# Shaping a nanobody against a stress-response A/B barrel protein

The target, a stress-response A/B barrel domain-containing protein from the DPANN group: MYIHIALFKWKQNVTTAQIKKTLQSIKKLKTKIKGVTSIYCGKNVHKMAKGFTHGAVIIAENKSALTSYRKHVDHIQIAETVIATTKDGLGFDFEDSQI

The starting nanobody: QVQLVESGGGLVQPGGSLRLSCAASGFTDDDSVYGWFRQDPGKEREFVAALFLIGGVTAYADSVKGRFTISRDNAKNTLYLQMNNPKPEDTAVYYCARGSLDTLFVAARDVDYWGQGTQVTVSS

A model of the two together, with the target as the first chain:
């Protein structure tokens, strides 16, 4: 099981409606990509946010499913929007395994 | 194995134009993102433009949108930045950059491969 975490730090002039639209578009990708089992998006409610106010978690069966997720035409269109609206972003990918 | 070589930098007058080129060598994956970053002395490299190889989607920093155009010649494996109506604040070292779809490609840490940089100076 492979897990992709994306954290977003938005530009100052970005509205809640723009953020919601972007996160909803990410959630819709679950139904379009074989091997993506779950997508969760939400607002960061932790005090130690360091300006990253929202996140997305993508759960996939394997690394190939995450590759398919990233290459999907709808994801590339979302990436253009994210570049235009974010000040910074963090990605964190890991395999769910015993350490 | 991947190498990026910039050319075309130099002195340009405000309101003029300049085209930067980046010759890329090595194998290109379809998940590649090519782009341009620039750097003032003592600062981090800042995003200028990106081109997603899949779909040909482009993105620009707000400061250059409508003035600069990123493009690629697939046959020559060459990336371009057309700089129209440059301003003094566009003076910087410009870097060709390559990364992949697994990043946002908005920060220097997102870049896998850098060119050597080419100086662009916009005089008054």
């Amino acid at each position: 099981m492979y897990i992709h975490i994306a954290l977003f730090k938005w530009k100052q002039n970005v509205t809640t409606a723009q953020i919601k639209k972007t996160l909803q578009s990410i959630k819709k990708l679950k139904t379009k990509i074989k091997g993506v089992t779950s997508i969760y998006c939400g607002k960061n409610v932790h005090k130690m946010a360091k300006g990253f106010t929202h996140g997305a978690v993508i759960i996939a069966e394997n690394k190939s499913a995450l590759t398919s997720y990233r290459k999907h035409v709808d994801h590339i269109q979302i990436a253009e929007t994210v570049i235009a609206t974010t000040k910074d972003g963090l990605g964190f990918d890991f395999e769910d395994s015993q350490i | 194995q991947v190498q990026l070589v910039e050319s075309g930098g130099g002195l340009v007058q405000p309101g003029g134009s300049l085209r930067l080129s980046c010759a890329a060598s090595g194998f290109t994956d379809d998940d590649s993102v090519y782009g341009w970053f620039r750097q003032d002395p003592g600062k981090e490299r800042e995003f200028v433009a990106a081109l997603f190889l899949i779909g040909g989607v482009t993105a620009y920093a707000d400061s250059v949108k409508g003035r600069f155009t990123i493009s690629r010649d697939n046959a020559k494996n060459t990336l371009y930045l057309q700089m129209n109506n440059p301003k003094p604040e566009d003076t910087a070292v410009y870097y060709c950059a390559r990364g992949s779809l697994d990043t946002l490609f908005v920060a220097a840490r997102d870049v896998d491969y850098w060119g050597q940089g080419t100086q662009v100076t916009v005089s008054s």

The site spans helices and strands. Binder CDR2 starts against target Ile76, Ala79, Glu80 and Ile83, while CDR3 reaches from target Arg70 to Asp88 and Gly89. Numbering is sequential along each chain, without an antibody scheme.

All structures and binding effects here are computed, not measured. Each step mutates the incumbent, the best nanobody so far.

## p.Leu101Glu + p.Leu104Arg + p.Val106Arg + p.Ala107Tyr

Do these CDR3 mutations improve, impair or maintain binding?

Result: They likely impair it, the model predicts. No reliable pose emerges. Three greasy side chains become charged, probably a poor match for target Ile76, Val82 and Ile83, which they had covered.

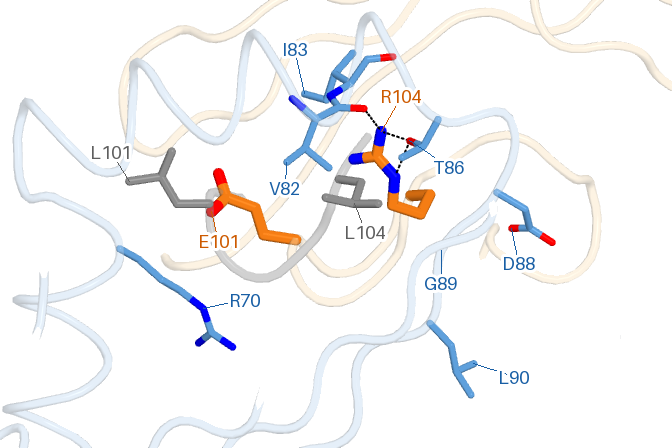
Binder p.Leu104Arg + p.Leu101Glu near target Arg70 and Val82, with old side chains gray, new ones orange and target residues blue. These views use one predicted model apiece and draw its polar contacts as dashes; the text goes by what most predictions agree on, which may be fewer bonds.

## p.Leu101Ile + p.Thr103Asn + p.Leu104Phe + p.Phe105Trp

How is binding affected by this CDR3 set?

Result: Positively, by prediction, making this the incumbent. Binder Phe104 reaches target Ala6, Phe8 and Leu90, and Trp105 picks up target Ile83. Ile101 loses target Ile76, and Asn103 makes no lasting contact. Larger rings may cover more nonpolar surface, though no mutation is isolated.

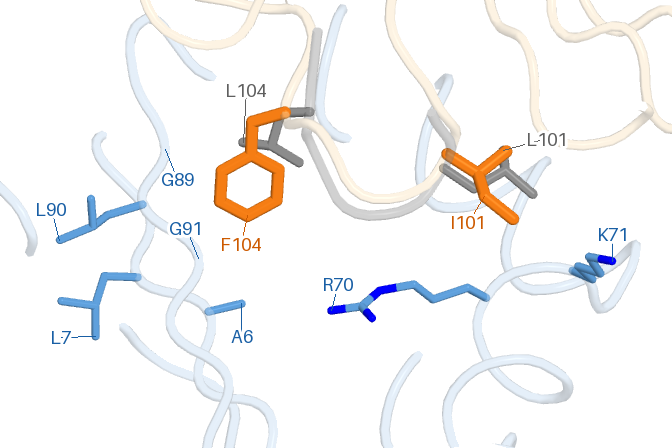
Binder p.Leu104Phe + p.Leu101Ile near target Ala6, Arg70 and Leu90.

## p.Thr58Ile + p.Arg109Trp

How does this variant fare against the incumbent?

Result: Far worse in the prediction. Docking becomes uncertain. Binder Thr58 only grazed target Glu80, but Arg109 formed a salt bridge with target Asp88 and a hydrogen bond to the Gly89 backbone. Tryptophan cannot supply that charge.

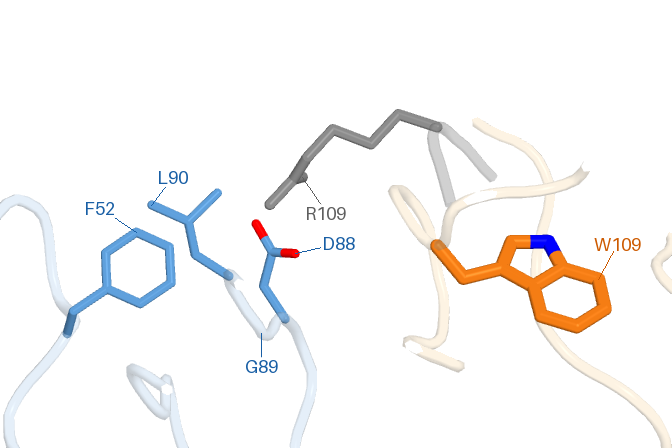
Binder p.Arg109Trp, overlaid on the earlier pose, near target Asp88 and Gly89.

## p.Ile54Glu

What does this CDR2 mutation do to the interaction?

Result: It is predicted to loosen it sharply. Binder Ile54 rested against target Lys71. Glutamate might seem a natural partner, yet no dependable pose forms, suggesting that the lysine's hydrocarbon stem matters here.

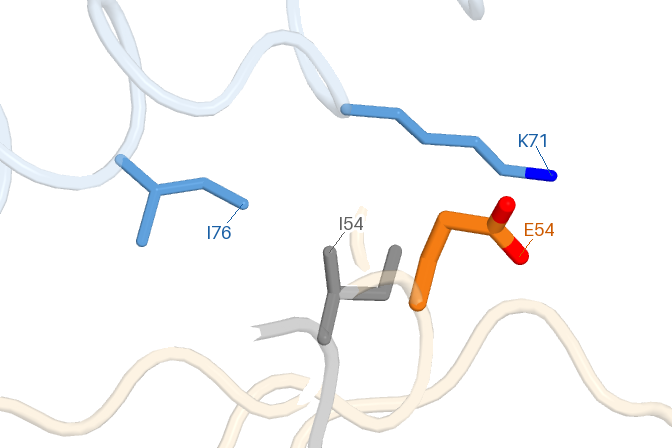
Binder p.Ile54Glu near target Lys71 and Ile76.

## p.Phe52Lys + p.Val57Thr + p.Thr58Trp + p.Ala59Lys

Will this CDR2 set improve, impair or maintain binding?

Result: Severe impairment is predicted. The model cannot settle on a complex. Binder Phe52, Val57 and Ala59 together covered target Ile76, Ala79 and Ile83, where lysine charges would probably be costly to bury.

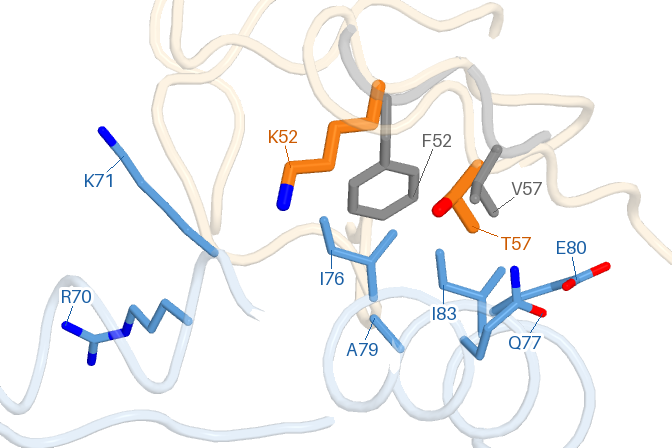
Binder p.Phe52Lys + p.Val57Thr, overlaid on the earlier pose, near target Ile76 and Ile83.

## p.Phe52Asp

How is binding affected by aspartate here?

Result: Very negatively, as computed. This mutation alone leaves the pose unresolved. A short, charged group is apparently no substitute for a ring lying across target Ile76, Ala79 and Ile83.

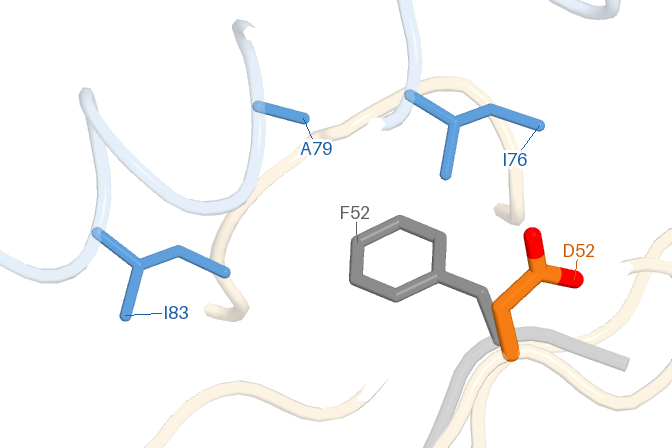
Binder p.Phe52Asp, overlaid on the earlier pose, near target Ile76, Ala79 and Ile83.

## p.Val106Leu

How does leucine fare against the incumbent's valine?

Result: Worse, the model says. Binder Val106 fitted against target Ile83, Thr86, Lys87 and Asp88, while leucine yields no convincing placement. Both are nonpolar, so shape or size may be responsible.

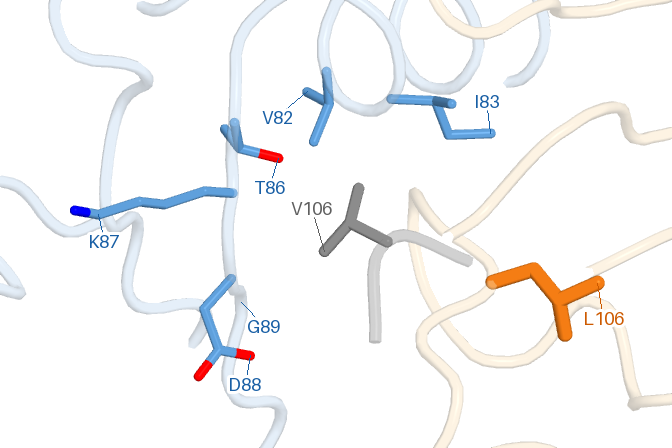
Binder p.Val106Leu, overlaid on the earlier pose, near target Ile83 and Asp88.

## p.Trp105Asn + p.Arg109His

What does this pair do to the interaction?

Result: It loosens it greatly, by prediction. No firm pose remains. The binder gives up both its ring against target Ile83 and its arginine partner for target Asp88; histidine is shorter and mostly uncharged.

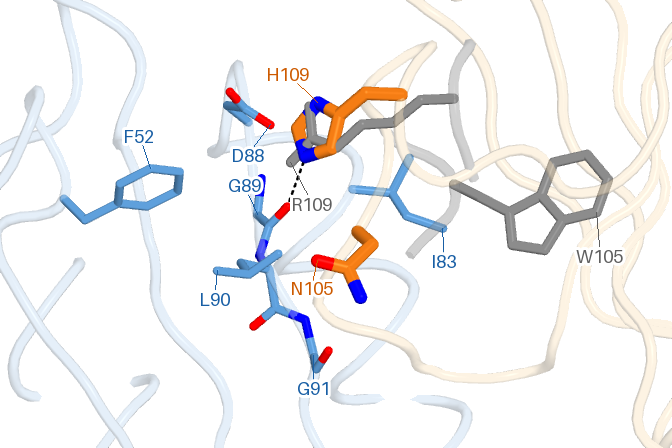
Binder p.Arg109His + p.Trp105Asn near target Ile83 and Asp88.

## p.Asp31Gln + p.Asp102Pro + p.Phe104Leu + p.Ala107Gly

Do these mutations improve, impair or maintain binding?

Result: They are expected to impair it badly. The placement is unreliable. Binder Asp102's salt bridge to target Arg70 goes, along with the ring against target Phe8. Proline and glycine may also reshape CDR3.

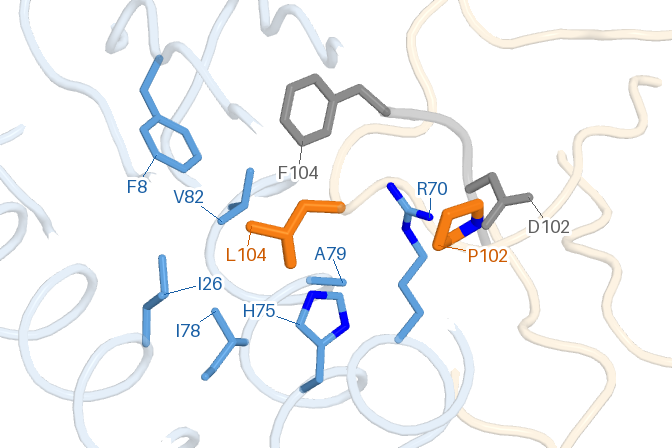
Binder p.Phe104Leu + p.Asp102Pro, overlaid on the earlier pose, near target Phe8 and Arg70.

## p.Asp102Gln + p.Ala107Glu

How is binding affected by moving a negative charge along CDR3?

Result: Negatively, in the model. Binder Gln102 trades the salt bridge with target Arg70 for a hydrogen bond, and Glu107 sits near the like-charged target Asp88. Either could contribute. Binder Trp105 also loses target Ile83.

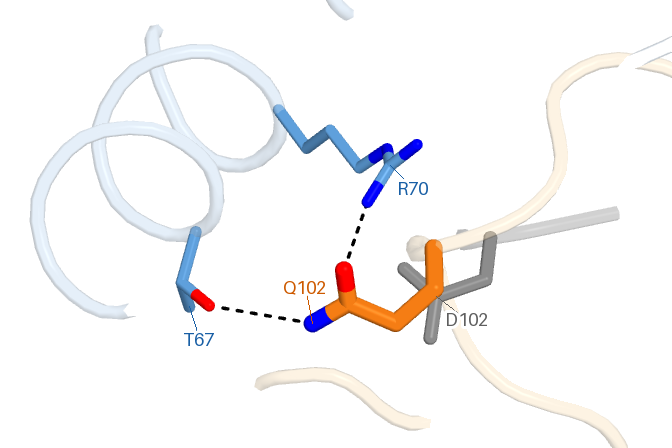
Binder p.Asp102Gln near target Thr67 and Arg70.

## p.Gly99Gln

How does this variant fare against the incumbent?

Result: Far better by prediction, and it takes over. Neither residue has a stable target contact, so the effect seems indirect, perhaps through restricting CDR3's flexibility. The pose shifts: binder Phe104 leaves target Gly89 and reaches Ile26, Ile101 regains target Ile76, and Asp102 forms a backbone hydrogen bond with target Arg70.

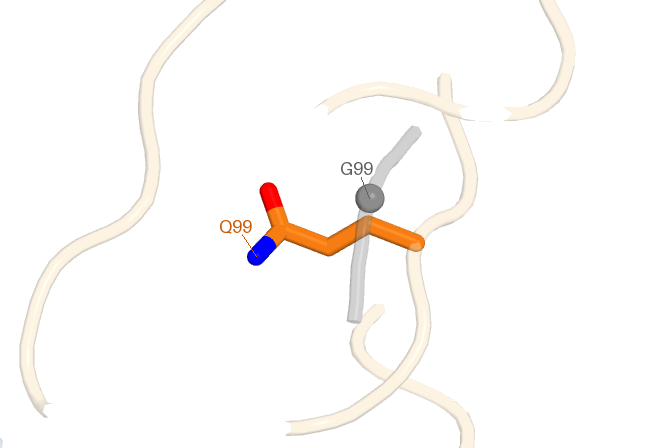
Binder p.Gly99Gln, with no target residue close enough to draw.

## p.Asn103Asp + p.Phe104Ala

What do these neighboring mutations do to the interaction?

Result: A large loosening is predicted. Binder Phe104 now occupies a pocket of target Phe8, Ile26, His75, Ile78, Ala79 and Val82, and alanine keeps none of these contacts. Asp103 loses only glancing ones, so the emptied pocket is the likelier cause.

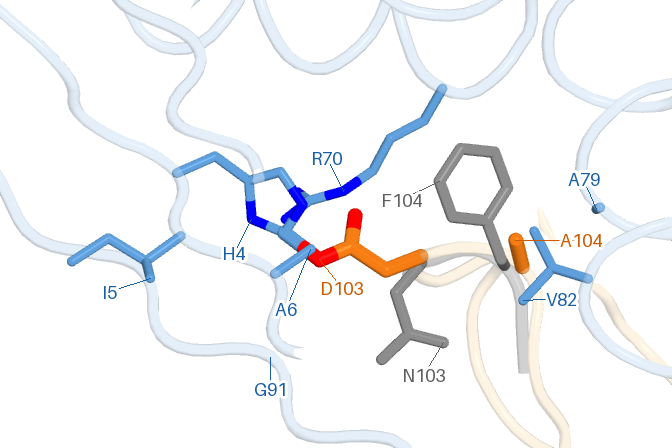
Binder p.Phe104Ala + p.Asn103Asp near target His4, Ala79 and Val82.

## p.Asp112Glu

Does this CDR3 mutation improve, impair or maintain binding?

Result: It likely maintains it, as modelled, and the incumbent stays. The charge is unchanged, and neither side chain engages the target consistently.

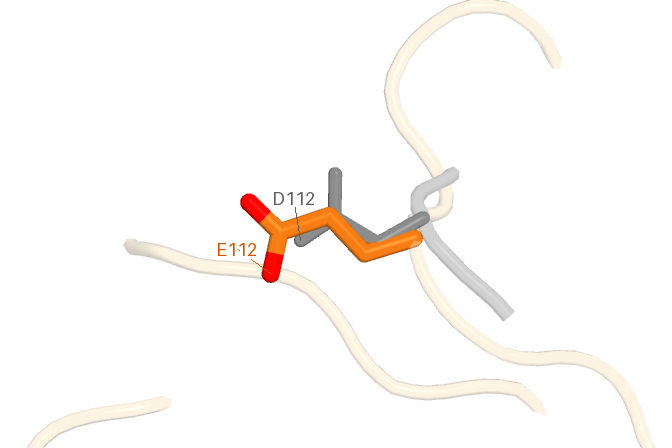
Binder p.Asp112Glu, with no target residue within drawing range.

## p.Phe52Leu + p.Val57Thr + p.Asp102Gly + p.Phe104Met

How is binding affected by changing both loops this way?

Result: Very negatively, the prediction says. Binder Leu52 and Thr57 both lose target Ile76, Gly102 only brushes target Arg70, and Met104 stays in the pocket but misses target Phe8. The pose shifts, and new hydrogen bonds elsewhere apparently cannot compensate.

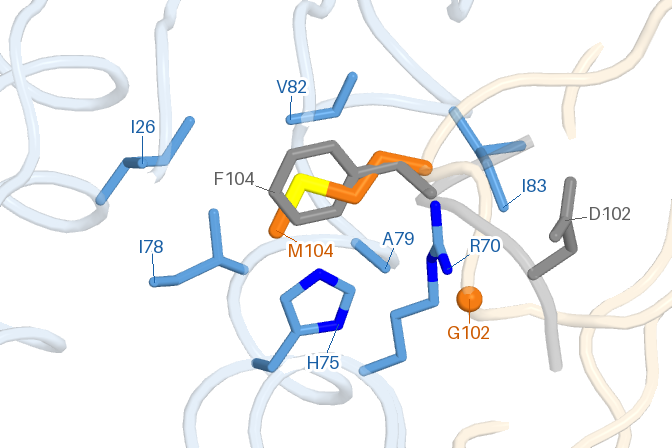
Binder p.Phe104Met + p.Asp102Gly near target Ile26, Arg70 and Val82.

## p.Trp105Phe

How does the smaller ring fare against the incumbent's?

Result: Far worse, as computed. Like tryptophan, binder Phe105 lies against target Ala6, Phe8, Val82 and Gly89, and it adds Leu90. But it cannot hydrogen-bond to target Thr86, suggesting that tryptophan's ring NH matters, perhaps along with its size.

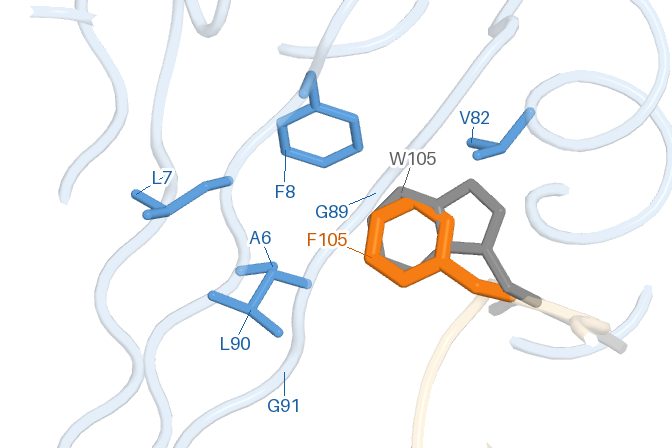
Binder p.Trp105Phe near target Phe8, Val82 and Gly89.

## p.Ile101Leu + p.Val106Asp

What does this CDR3 pair do to the interaction?

Result: It loosens it markedly in the model. Binder Leu101 adds target Lys71, but Asp106 presses a charge against target Ile83, and Phe104 loses target Phe8 and Ile26. Either mutation could be disturbing the loop.

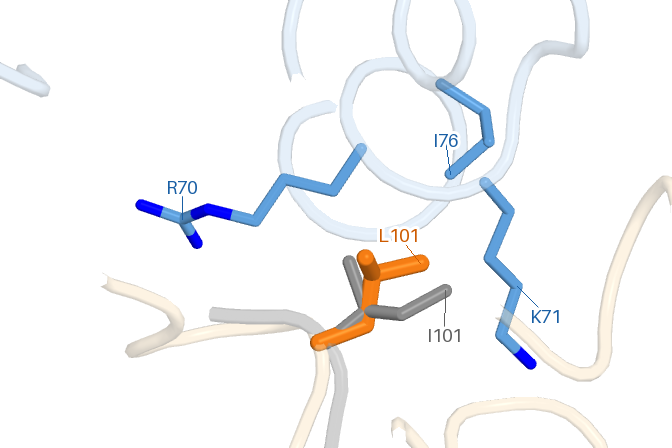
Binder p.Ile101Leu near target Arg70, Lys71 and Ile76.

## p.Ala107Leu + p.Asp112Glu

Will these mutations improve, impair or maintain binding?

Result: Improvement is predicted, and both join the incumbent. Since p.Asp112Glu alone changed little, leucine probably accounts for the gain. It only skims target Asp88 and Gly89, so it may act indirectly: binder Asp102 recovers its salt bridge with target Arg70, while Ile101 loses contact with that arginine.

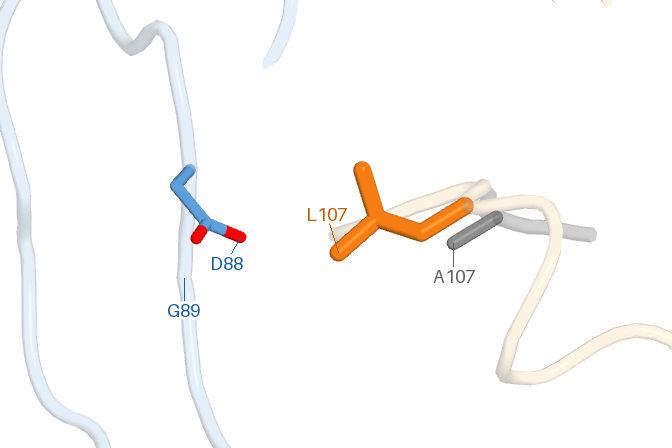
Binder p.Ala107Leu near target Asp88 and Gly89.

## p.Ser100Thr + p.Ile101Leu + p.Asn103Tyr + p.Trp105Phe

How is binding affected by this CDR3 combination?

Result: Negatively, by prediction. Binder Tyr103 nestles against target His4, Tyr69 and His75 and hydrogen-bonds to Asp93. However, Phe105 again forfeits the bond to target Thr86, Leu101 leaves target Ile76, and Asp102 loses its backbone bond to target Arg70. These losses may outweigh tyrosine's new contacts.

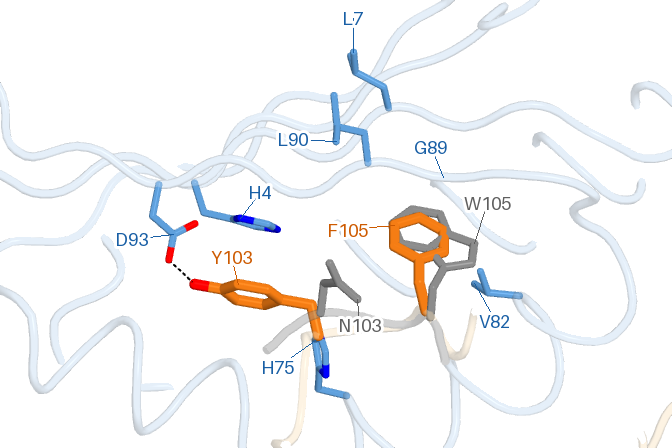
Binder p.Asn103Tyr + p.Trp105Phe near target His4, Val82 and Asp93.

## What the target asks of a binder

The best design carries p.Gly99Gln + p.Leu101Ile + p.Thr103Asn + p.Leu104Phe + p.Phe105Trp + p.Ala107Leu + p.Asp112Glu. It is predicted to bind far better than the start, with a confidently modelled interface.

Its sequence: QVQLVESGGGLVQPGGSLRLSCAASGFTDDDSVYGWFRQDPGKEREFVAALFLIGGVTAYADSVKGRFTISRDNAKNTLYLQMNNPKPEDTAVYYCARQSIDNFWVLARDVEYWGQGTQVTVSS

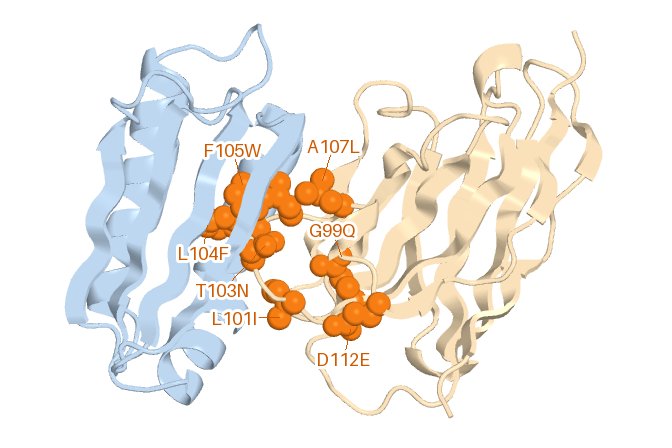
The final complex, with the target pale blue, the binder pale orange and side chains that differ from the start as orange spheres.

The predictions favor three aromatic anchors on the binder: Phe52 across target Ile76, Ala79 and Ile83; Phe104 in the pocket by target Phe8 and Ile26; and Trp105 against the strands, hydrogen-bonded to target Thr86. Nonpolar binder Ile54, Val57 and Ile101 surround target Ile76.

At the rim, the models favor complementary charges, with binder Asp102 facing target Arg70 and Arg109 facing target Asp88, though neither was changed alone. Binder Gln99 and Leu107 appear to help with little direct contact.

The predictions argue against shrinking the anchors, putting acids at binder positions 52 or 54, and lengthening Val106 to leucine. Combined mutations also suggest keeping charge off the nonpolar patch and acids away from target Asp88.